The target is a bacterial mannose-6-phosphate isomerase of the cupin superfamily.

Target sequence: MKTTKTLFLLFTVIAIGFSACAQEDKRPLMGNSYGIINIEEYVTLLPKSHNGIIKDIRLLDREHAGVRIFRLYDEVPMHYHAKSDAYLYILNGKAEFYVADKGPVVAGRGDLLFWGKGTAHGNGKILEGPLDVLVFDAIARDPSDVIWVDPATQKKFLGN

Starting minibinder: SNIDQEQLRAGAERVVAAFKQALKFYGSDDDPETLEFIAEILKKEIDKVIAEFGGVDPKEVFDAVKDKSLELYEQQ

Co-folded model of the target and the binder:
């Protein structure tokens, strides 16, 4: 039964990705050249539990920049992005972070973390939850632009 | 067809692996944001596989992904 649902999900997301008509953007801020939003309103949409490591909500994507929020639910293995710089402002919580050759460094509300494309980063233990982060990406983050630096860690996530 | 079947299966393996990795990282919930993220990832990975063959009917890639996914998920 779980296997059947997973196969159905695979075919569903393939159909979504290749649909010519499915890409009318329902996100309220996409395509806008200006605006004012309340970030905390969107933070209320982040669930208490989630069956992934991260729950991302994209708020705004422009040609050269993106804005998103996320909640973490588990440790994030070391990885980097090939295309985007990232600037992370911690809205809530406290966790261990690794950036390049630094870590663990404890960061919490009010701290800004940042890394350029190609710079490995990850996080360790969530010390005070929930861990909520406001992110600015340059360019807007491609969800597929996640490159794991540890082969054993990659095998853990890929499963086999 | 002159399609290298071993190369096609290897491409399909990469697509299914990307799907499994996306499920673990972004989640398997049915919410719109999660579905859209996974869909974008898979579209890009499938497009890469299609490009490796130049001029191949995308249906060949879709069929290989279906076959590989059935092998992996029906074997539980």
């Amino acid at each position: 039964m779980k296997t059947t649902k997973t196969l159905f999900l695979l075919f569903t997301v393939i159909a979504i990705g290749f649909s010519a008509c499915a890409q009318e953007d329902k996100r309220p801020l996409m395509g806008n050249s200006y605006g004012i939003i309340n970030i905390e309103e969107y933070v209320t949409l982040l669930p208490k539990s989630h069956n992934g490591i991260i729950k991302d909500i994209r708020l705004l994507d422009r040609e050269h920049a993106g804005v998103r929020i996320f909640r973490l639910y588990d440790e994030v293995p070391m990885h980097y992005h090939a295309k985007s710089d990232a600037y992370l402002y911690i809205l809530n919580g406290k966790a261990e972070f690794y950036v390049a050759d630094k870590g663990p460094v404890v960061a919490g509300r009010g701290d800004l973390l940042f890394w350029g494309k190609g710079t490995a980063h990850g996080n360790g233990k969530i010390l005070e939850g929930p861990l909520d982060v406001l992110v600015f990406d340059a360019i807007a983050r491609d969800p597929s632009d996640v490159i794991w630096v540890d082969p054993a860690t990659q095998k853990k996530f890929l499963g086999n | 067809s002159n399609i290298d079947q071993e190369q096609l299966r290897a491409g399909a393996e990469r697509v299914v692996a990307a799907f499994k990795q996306a499920l673990k990282f972004y989640g398997s919930d049915d919410d719109p944001e999660t579905l859209e993220f996974i869909a974008e990832i898979l579209k890009k990975e499938i497009d890469k596989v299609i490009a490796e063959f130049g001029g191949v009917d995308p249906k060949e890639v879709f069929d290989a992904v279906k076959d590989k996914s059935l092998e992996l998920y029906e074997q539980q």

All structures are predicted, and every binding outcome is inferred from them rather than measured.

Round 1 gives the starting binder, the initial reference, arginine in place of Tyr26, tyrosine in place of Thr34 and isoleucine in place of Ser69. Tyr26 rests on target Ile54 and Pro143 and hydrogen-bonds to Arg141; the other two only graze the target. The modelled interaction gets much weaker. No reliable pose emerges, so loss of the tyrosine's contacts is only a possible cause.

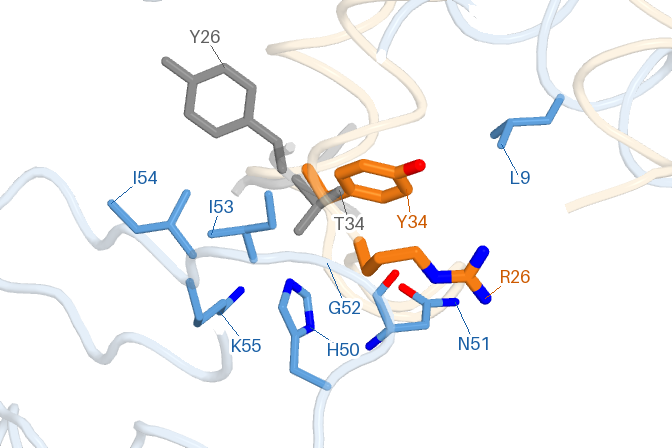
Arginine in place of Tyr26 and tyrosine in place of Thr34, overlaid on the earlier pose near target His50, Ile54 and Lys55, with old side chains gray, new ones orange and target residues blue. The close-ups each come from a single predicted structure, whose polar contacts are dashed; only those that persist from model to model count as bonds in the text.

Round 2 tries arginine in place of Ala17, proline in place of Phe25 and tyrosine in place of Gly27. Only Phe25 is closely engaged, pairing its backbone with target Ile53 and Ile54 and contacting Val76 and Trp148. The result is a far weaker modelled interaction, with no dependable pose. Proline lacks both an amide hydrogen and an aromatic ring, which may contribute.

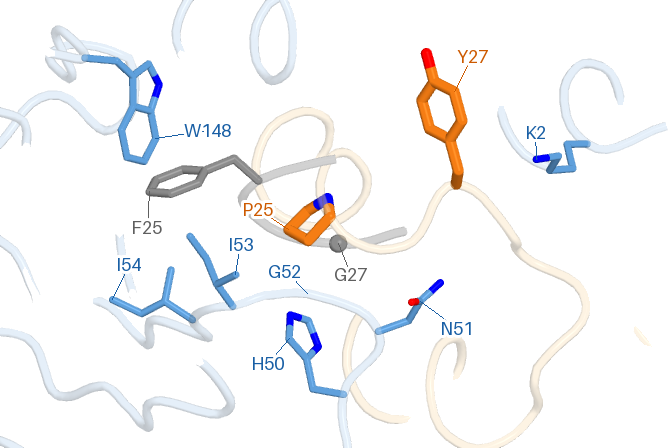
Proline in place of Phe25 and tyrosine in place of Gly27, near target Ile53, Ile54 and Trp148.

Round 3 introduces serine in place of Ala18, which has no lasting target contact, and arginine in place of Lys66, which lies against target Phe11. The modelled interaction strengthens, and this variant becomes the reference. Ser18 stays unengaged, while Arg66 still meets Phe11, whose ring may suit its flat guanidinium group.

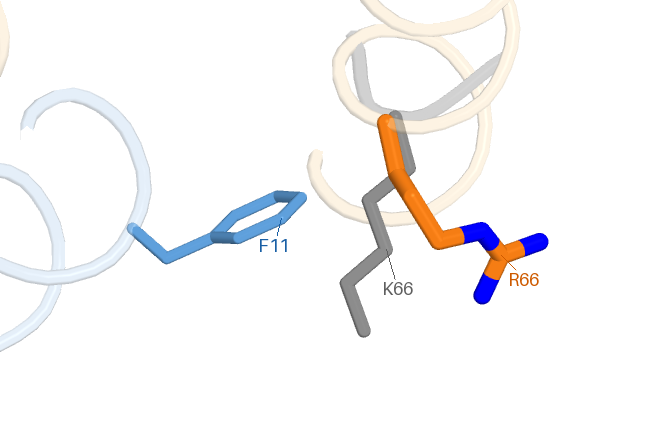
Arginine in place of Lys66, beside target Phe11.

Round 4 puts aspartate in place of Glu33, which salt-bridges to target Lys55, and asparagine in place of Phe37, which covers target Asp56, Arg58 and Pro143. The pair weakens the modelled interaction and is dropped. Asp33 keeps the bridge, and Asn37 hydrogen-bonds to Asp56 but leaves Arg58, suggesting a cost from lost aromatic packing.

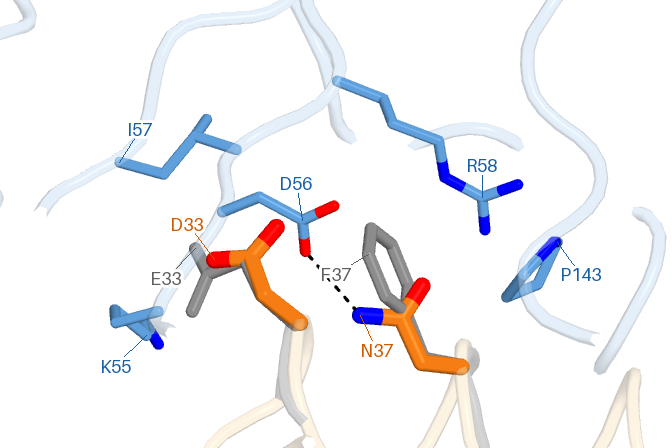
Aspartate in place of Glu33 and asparagine in place of Phe37, near target Lys55, Asp56 and Arg58.

Round 5 tests phenylalanine in place of Lys43, which lies along target Gly17, Phe18 and Ala22. The modelled interaction is weaker. The ring only brushes Phe18, so the flexible lysine probably fits this surface better.

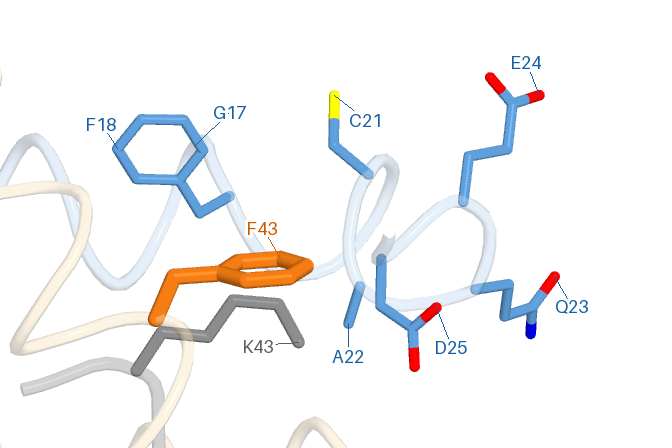
Phenylalanine in place of Lys43, near target Gly17, Phe18 and Ala22.

Round 6 combines threonine in place of Ser28, whose backbone pairs with target Asn51, and methionine in place of Glu40, which salt-bridges to target Arg27 and Arg58. A weaker modelled interaction follows. Thr28 still bonds to Asn51, while Met40 trades both bridges for contact with target Pro143, possibly a poor exchange in this pose.

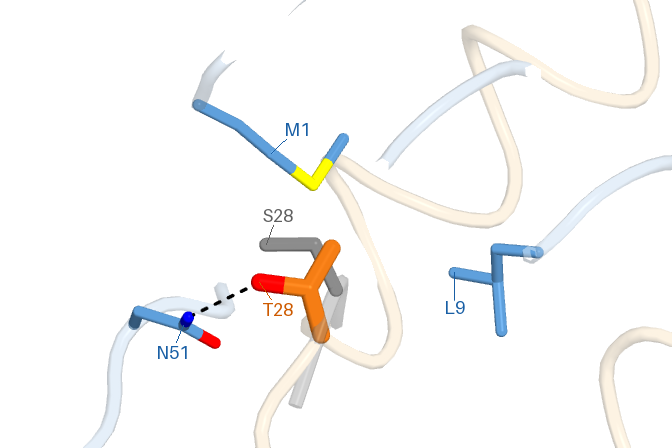
Threonine in place of Ser28, near target Met1, Leu9 and Asn51.

Round 7 sets asparagine in place of Asp47, which touches target Phe18. The mutation weakens the modelled interaction. Asn47 keeps that contact, so local packing offers no explanation, although contacts with target Trp148 and Thr3 are lost elsewhere.

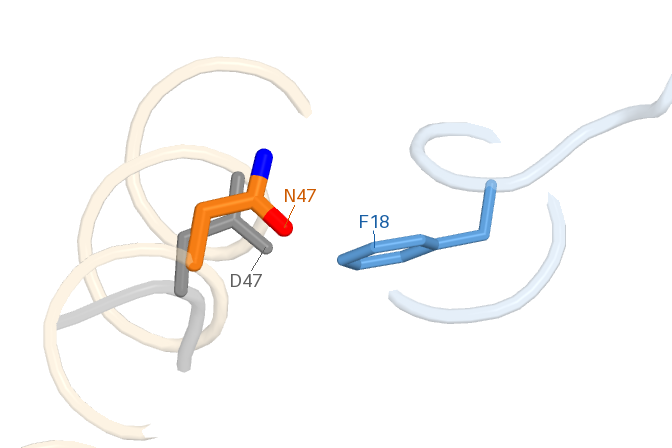
Asparagine in place of Asp47, beside target Phe18.

Round 8 has histidine in place of Asp29, a loop residue that hydrogen-bonds to target His50 and the Asn51 backbone. The modelled interaction becomes much weaker. His29 loses both bonds and meets target Leu9 instead, suggesting that the small carboxylate helps hold the two loops together.

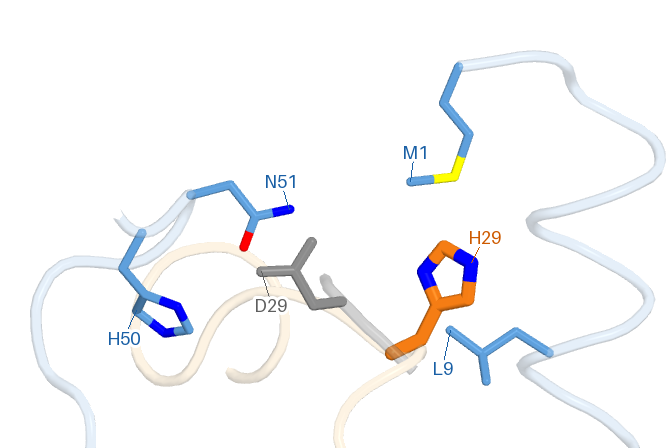
Histidine in place of Asp29, near target Leu9, His50 and Asn51.

Round 9 joins aspartate in place of Glu33, methionine in place of Glu40 and leucine in place of Val65. Glu33 bridges to target Lys55, Glu40 bridges to target Arg27 and Arg58, and Val65 skims target Leu10 and Ile14. The modelled interaction gets stronger, and all three enter the reference. In a shifted pose, Met40 contacts target Phe18 and Pro143, Asp33 and Leu65 touch little, and binder Val15, Phe19 and Leu23 reach target Phe11, Leu7 and Thr3, respectively. Asp33 and Met40 each appear in earlier rejected pairs, so the gain may depend on the combination and its new pose.

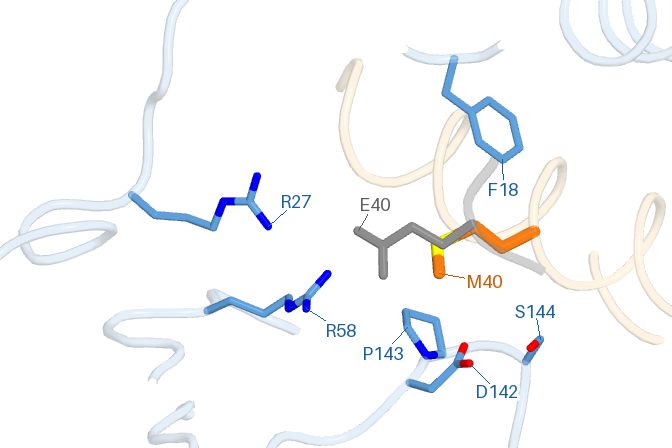
Methionine in place of Glu40, near target Phe18, Arg27, Arg58 and Pro143.

Round 10 brings phenylalanine in place of both Leu23 and Leu35, and arginine in place of Met40. The leucines touch target Thr3 and Leu10, respectively, and Met40 touches target Phe18 and Pro143. Together the mutations weaken the modelled interaction. Phe23 is nearly disengaged, Phe35 adds target Leu9 and Val13, and Arg40 keeps the methionine's nonpolar partners, which may suit its charge poorly.

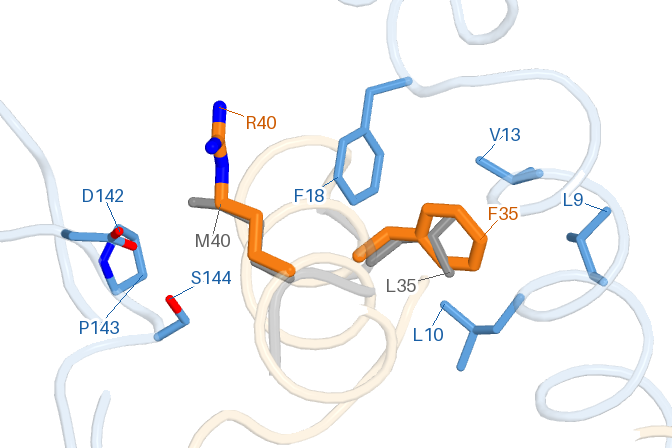
Arginine in place of Met40 and phenylalanine in place of Leu35, near target Leu10, Phe18 and Pro143.

Round 11 pairs threonine in place of Ser28, bonded to target Asn51, with leucine in place of Tyr73, which hydrogen-bonds to target Thr3 and contacts Thr4 and Leu7. The modelled interaction comes out weaker. Thr28 preserves the serine's bonds, whereas Leu73 settles on target Thr6, Leu7 and Leu10 without a hydrogen bond, a plausible source of the loss.

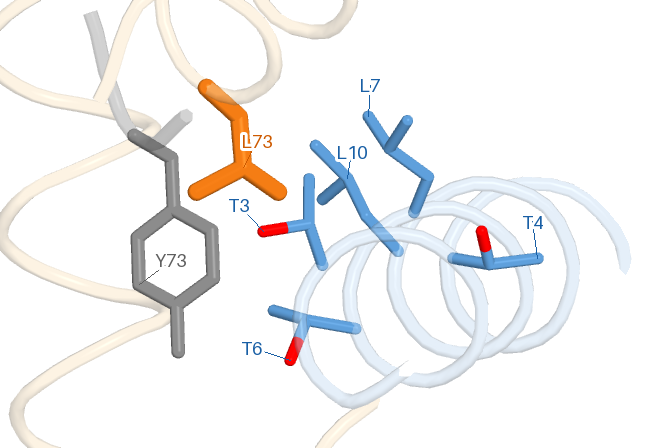
Leucine in place of Tyr73, near target Thr3, Leu7 and Leu10.

Round 12 restores lysine in place of Arg66, which rests against target Phe11. The reversal makes the modelled interaction weaker, so arginine stays. Lys66 still reaches Phe11, but binder Met40 and Lys43 lose target Phe18. This single mutation supports arginine as a contributor in round 3.

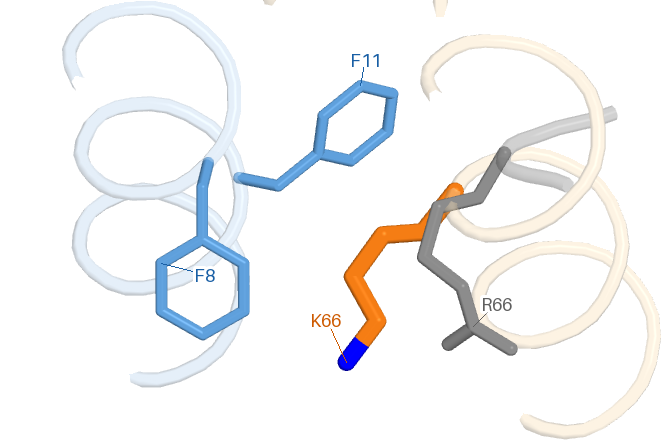
Lysine in place of Arg66, near target Phe8 and Phe11.

Round 13 installs glutamate in place of Ala39, tyrosine in place of Ile41 and lysine in place of Leu42. Ala39 contacts target Phe18, Ile41 target Pro143 and Ser144, and Leu42 target Leu10 and Ile14. The modelled interaction weakens. The binder moves, with Tyr41 hydrogen-bonding to target Trp148, Lys42 bonding to the Leu10 backbone, and both charged residues meeting target Val13. Charges probably sit poorly against this hydrophobic helix.

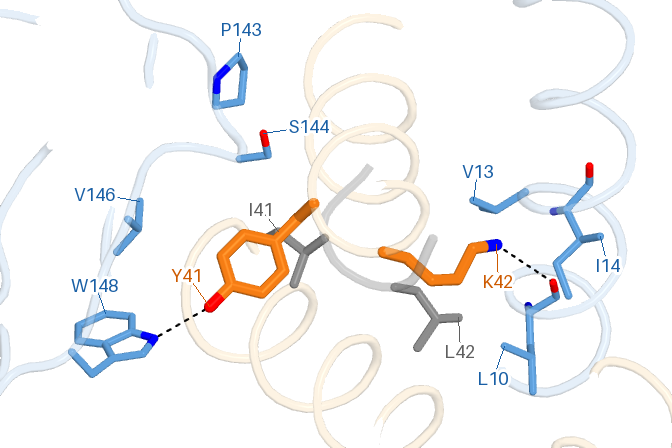
Lysine in place of Leu42 and tyrosine in place of Ile41, near target Leu10, Val13 and Trp148.

Round 14 examines tyrosine in place of Gln21, which contacts target Trp148. The modelled interaction is stronger, and the reference takes on the mutation. Tyr21 retains Trp148 and adds target Gln154 and Phe157, likely because a broad ring covers this aromatic patch more fully. Binder Asp33 also gains contacts with target Arg58.

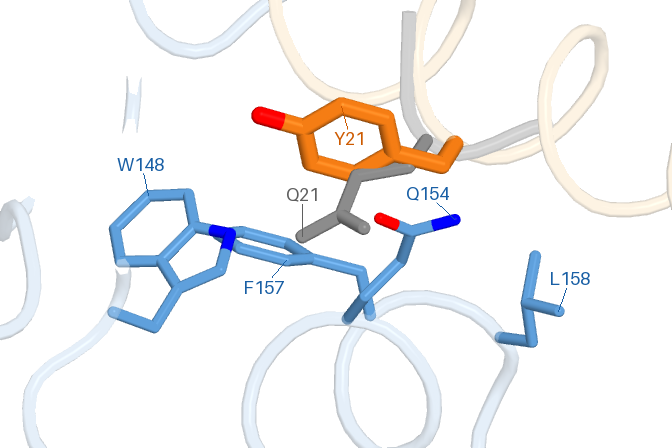
Tyrosine in place of Gln21, near target Trp148, Gln154 and Phe157.

Round 15 uses aspartate in place of Phe62, which covers target Phe11, Ile14 and Ala15, and glutamine in place of Leu70, which meets target Leu7 and Phe8. The modelled interaction weakens sharply. The pose changes and both new residues largely disengage, consistent with this helix face needing nonpolar partners.

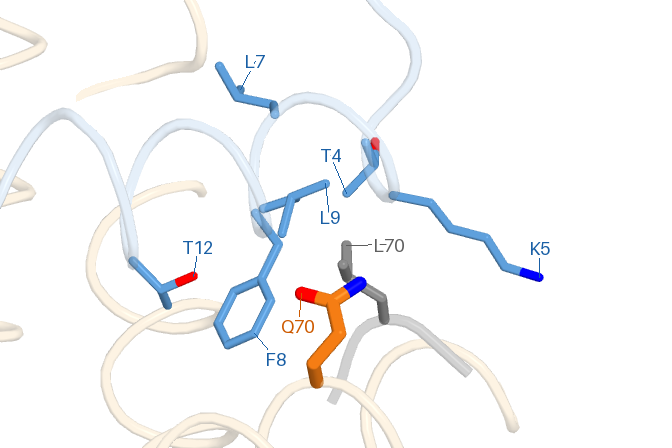
Glutamine in place of Leu70, near target Leu7, Phe8 and Leu9.

Round 16 tries isoleucine in place of Ala17, which lightly touches target Gln154 and Leu158. A much weaker modelled interaction results. Ile17 packs against both, but binder Val15, Phe19 and Leu23 lose the contacts gained in round 9. The extra bulk may push the binder's first helix out of position.

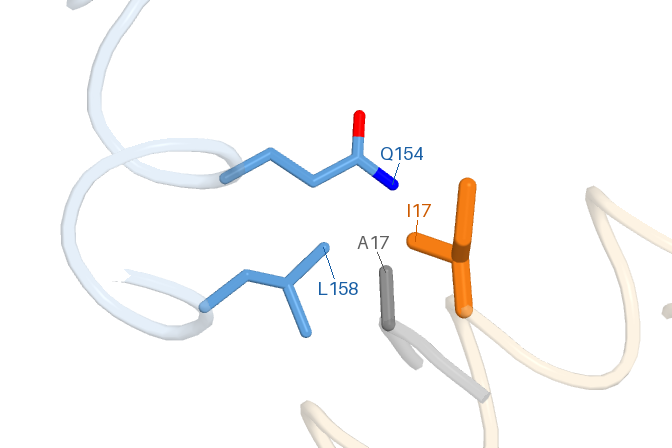
Isoleucine in place of Ala17, near target Gln154 and Leu158.

Round 17 tests isoleucine in place of Ser69, which now contacts target Phe11. The modelled interaction gets weaker. Ile69 meets target Leu10 and Ile14 in an altered pose that loses the same three first-helix contacts, suggesting that a small residue fits better.

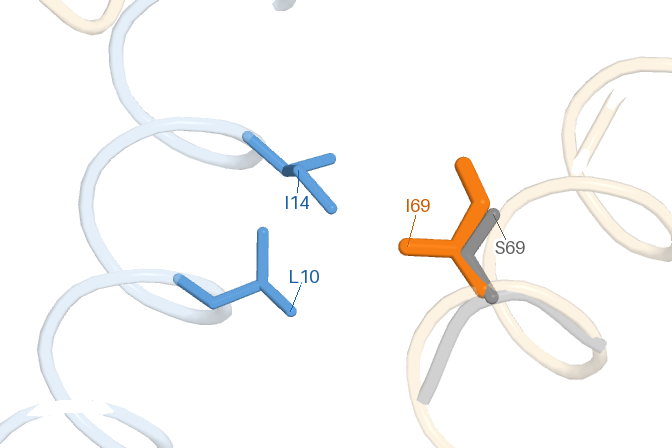
Isoleucine in place of Ser69, near target Leu10 and Ile14, with the earlier binder overlaid on the new pose.

The best design is the reference from round 14, whose modelled interaction is far stronger than the starting binder's and whose interface is confidently predicted. It carries Ser18, Tyr21, Asp33, Met40, Leu65 and Arg66.

Final sequence: SNIDQEQLRAGAERVVASFKYALKFYGSDDDPDTLEFIAMILKKEIDKVIAEFGGVDPKEVFDALRDKSLELYEQQ

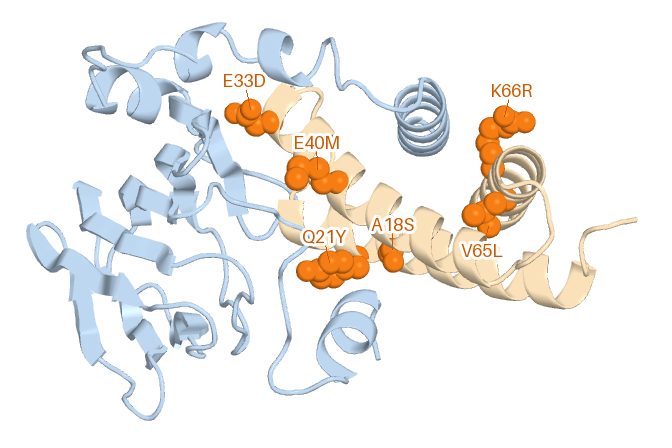
The whole final complex, with the target pale blue, the binder pale orange and side chains that differ from the start as orange spheres.

The predictions favor a largely nonpolar binder surface against the target's N-terminal helix, around Leu7, Leu10, Phe11 and Ile14. Binder Phe19, Leu42, Phe62 and Leu70 supply it, with Arg66 on target Phe11 and Tyr73 hydrogen-bonding to target Thr3. They also favor tyrosine at binder position 21 against target Trp148 and Phe157, aspartate at 29 and 47, and a flexible lysine at 43.

On evidence from combined mutations only, the predictions favor aromatic binder residues at 25, 26 and 37 along the target's Ile53 to Arg58 strand, with backbone pairing intact at 25, and nonpolar ones at 40 and 41 on target Pro143. They disfavor charged or polar replacements in the hydrophobic face and bulky isoleucine at binder positions 17 and 69, where added local contact comes with lost packing elsewhere.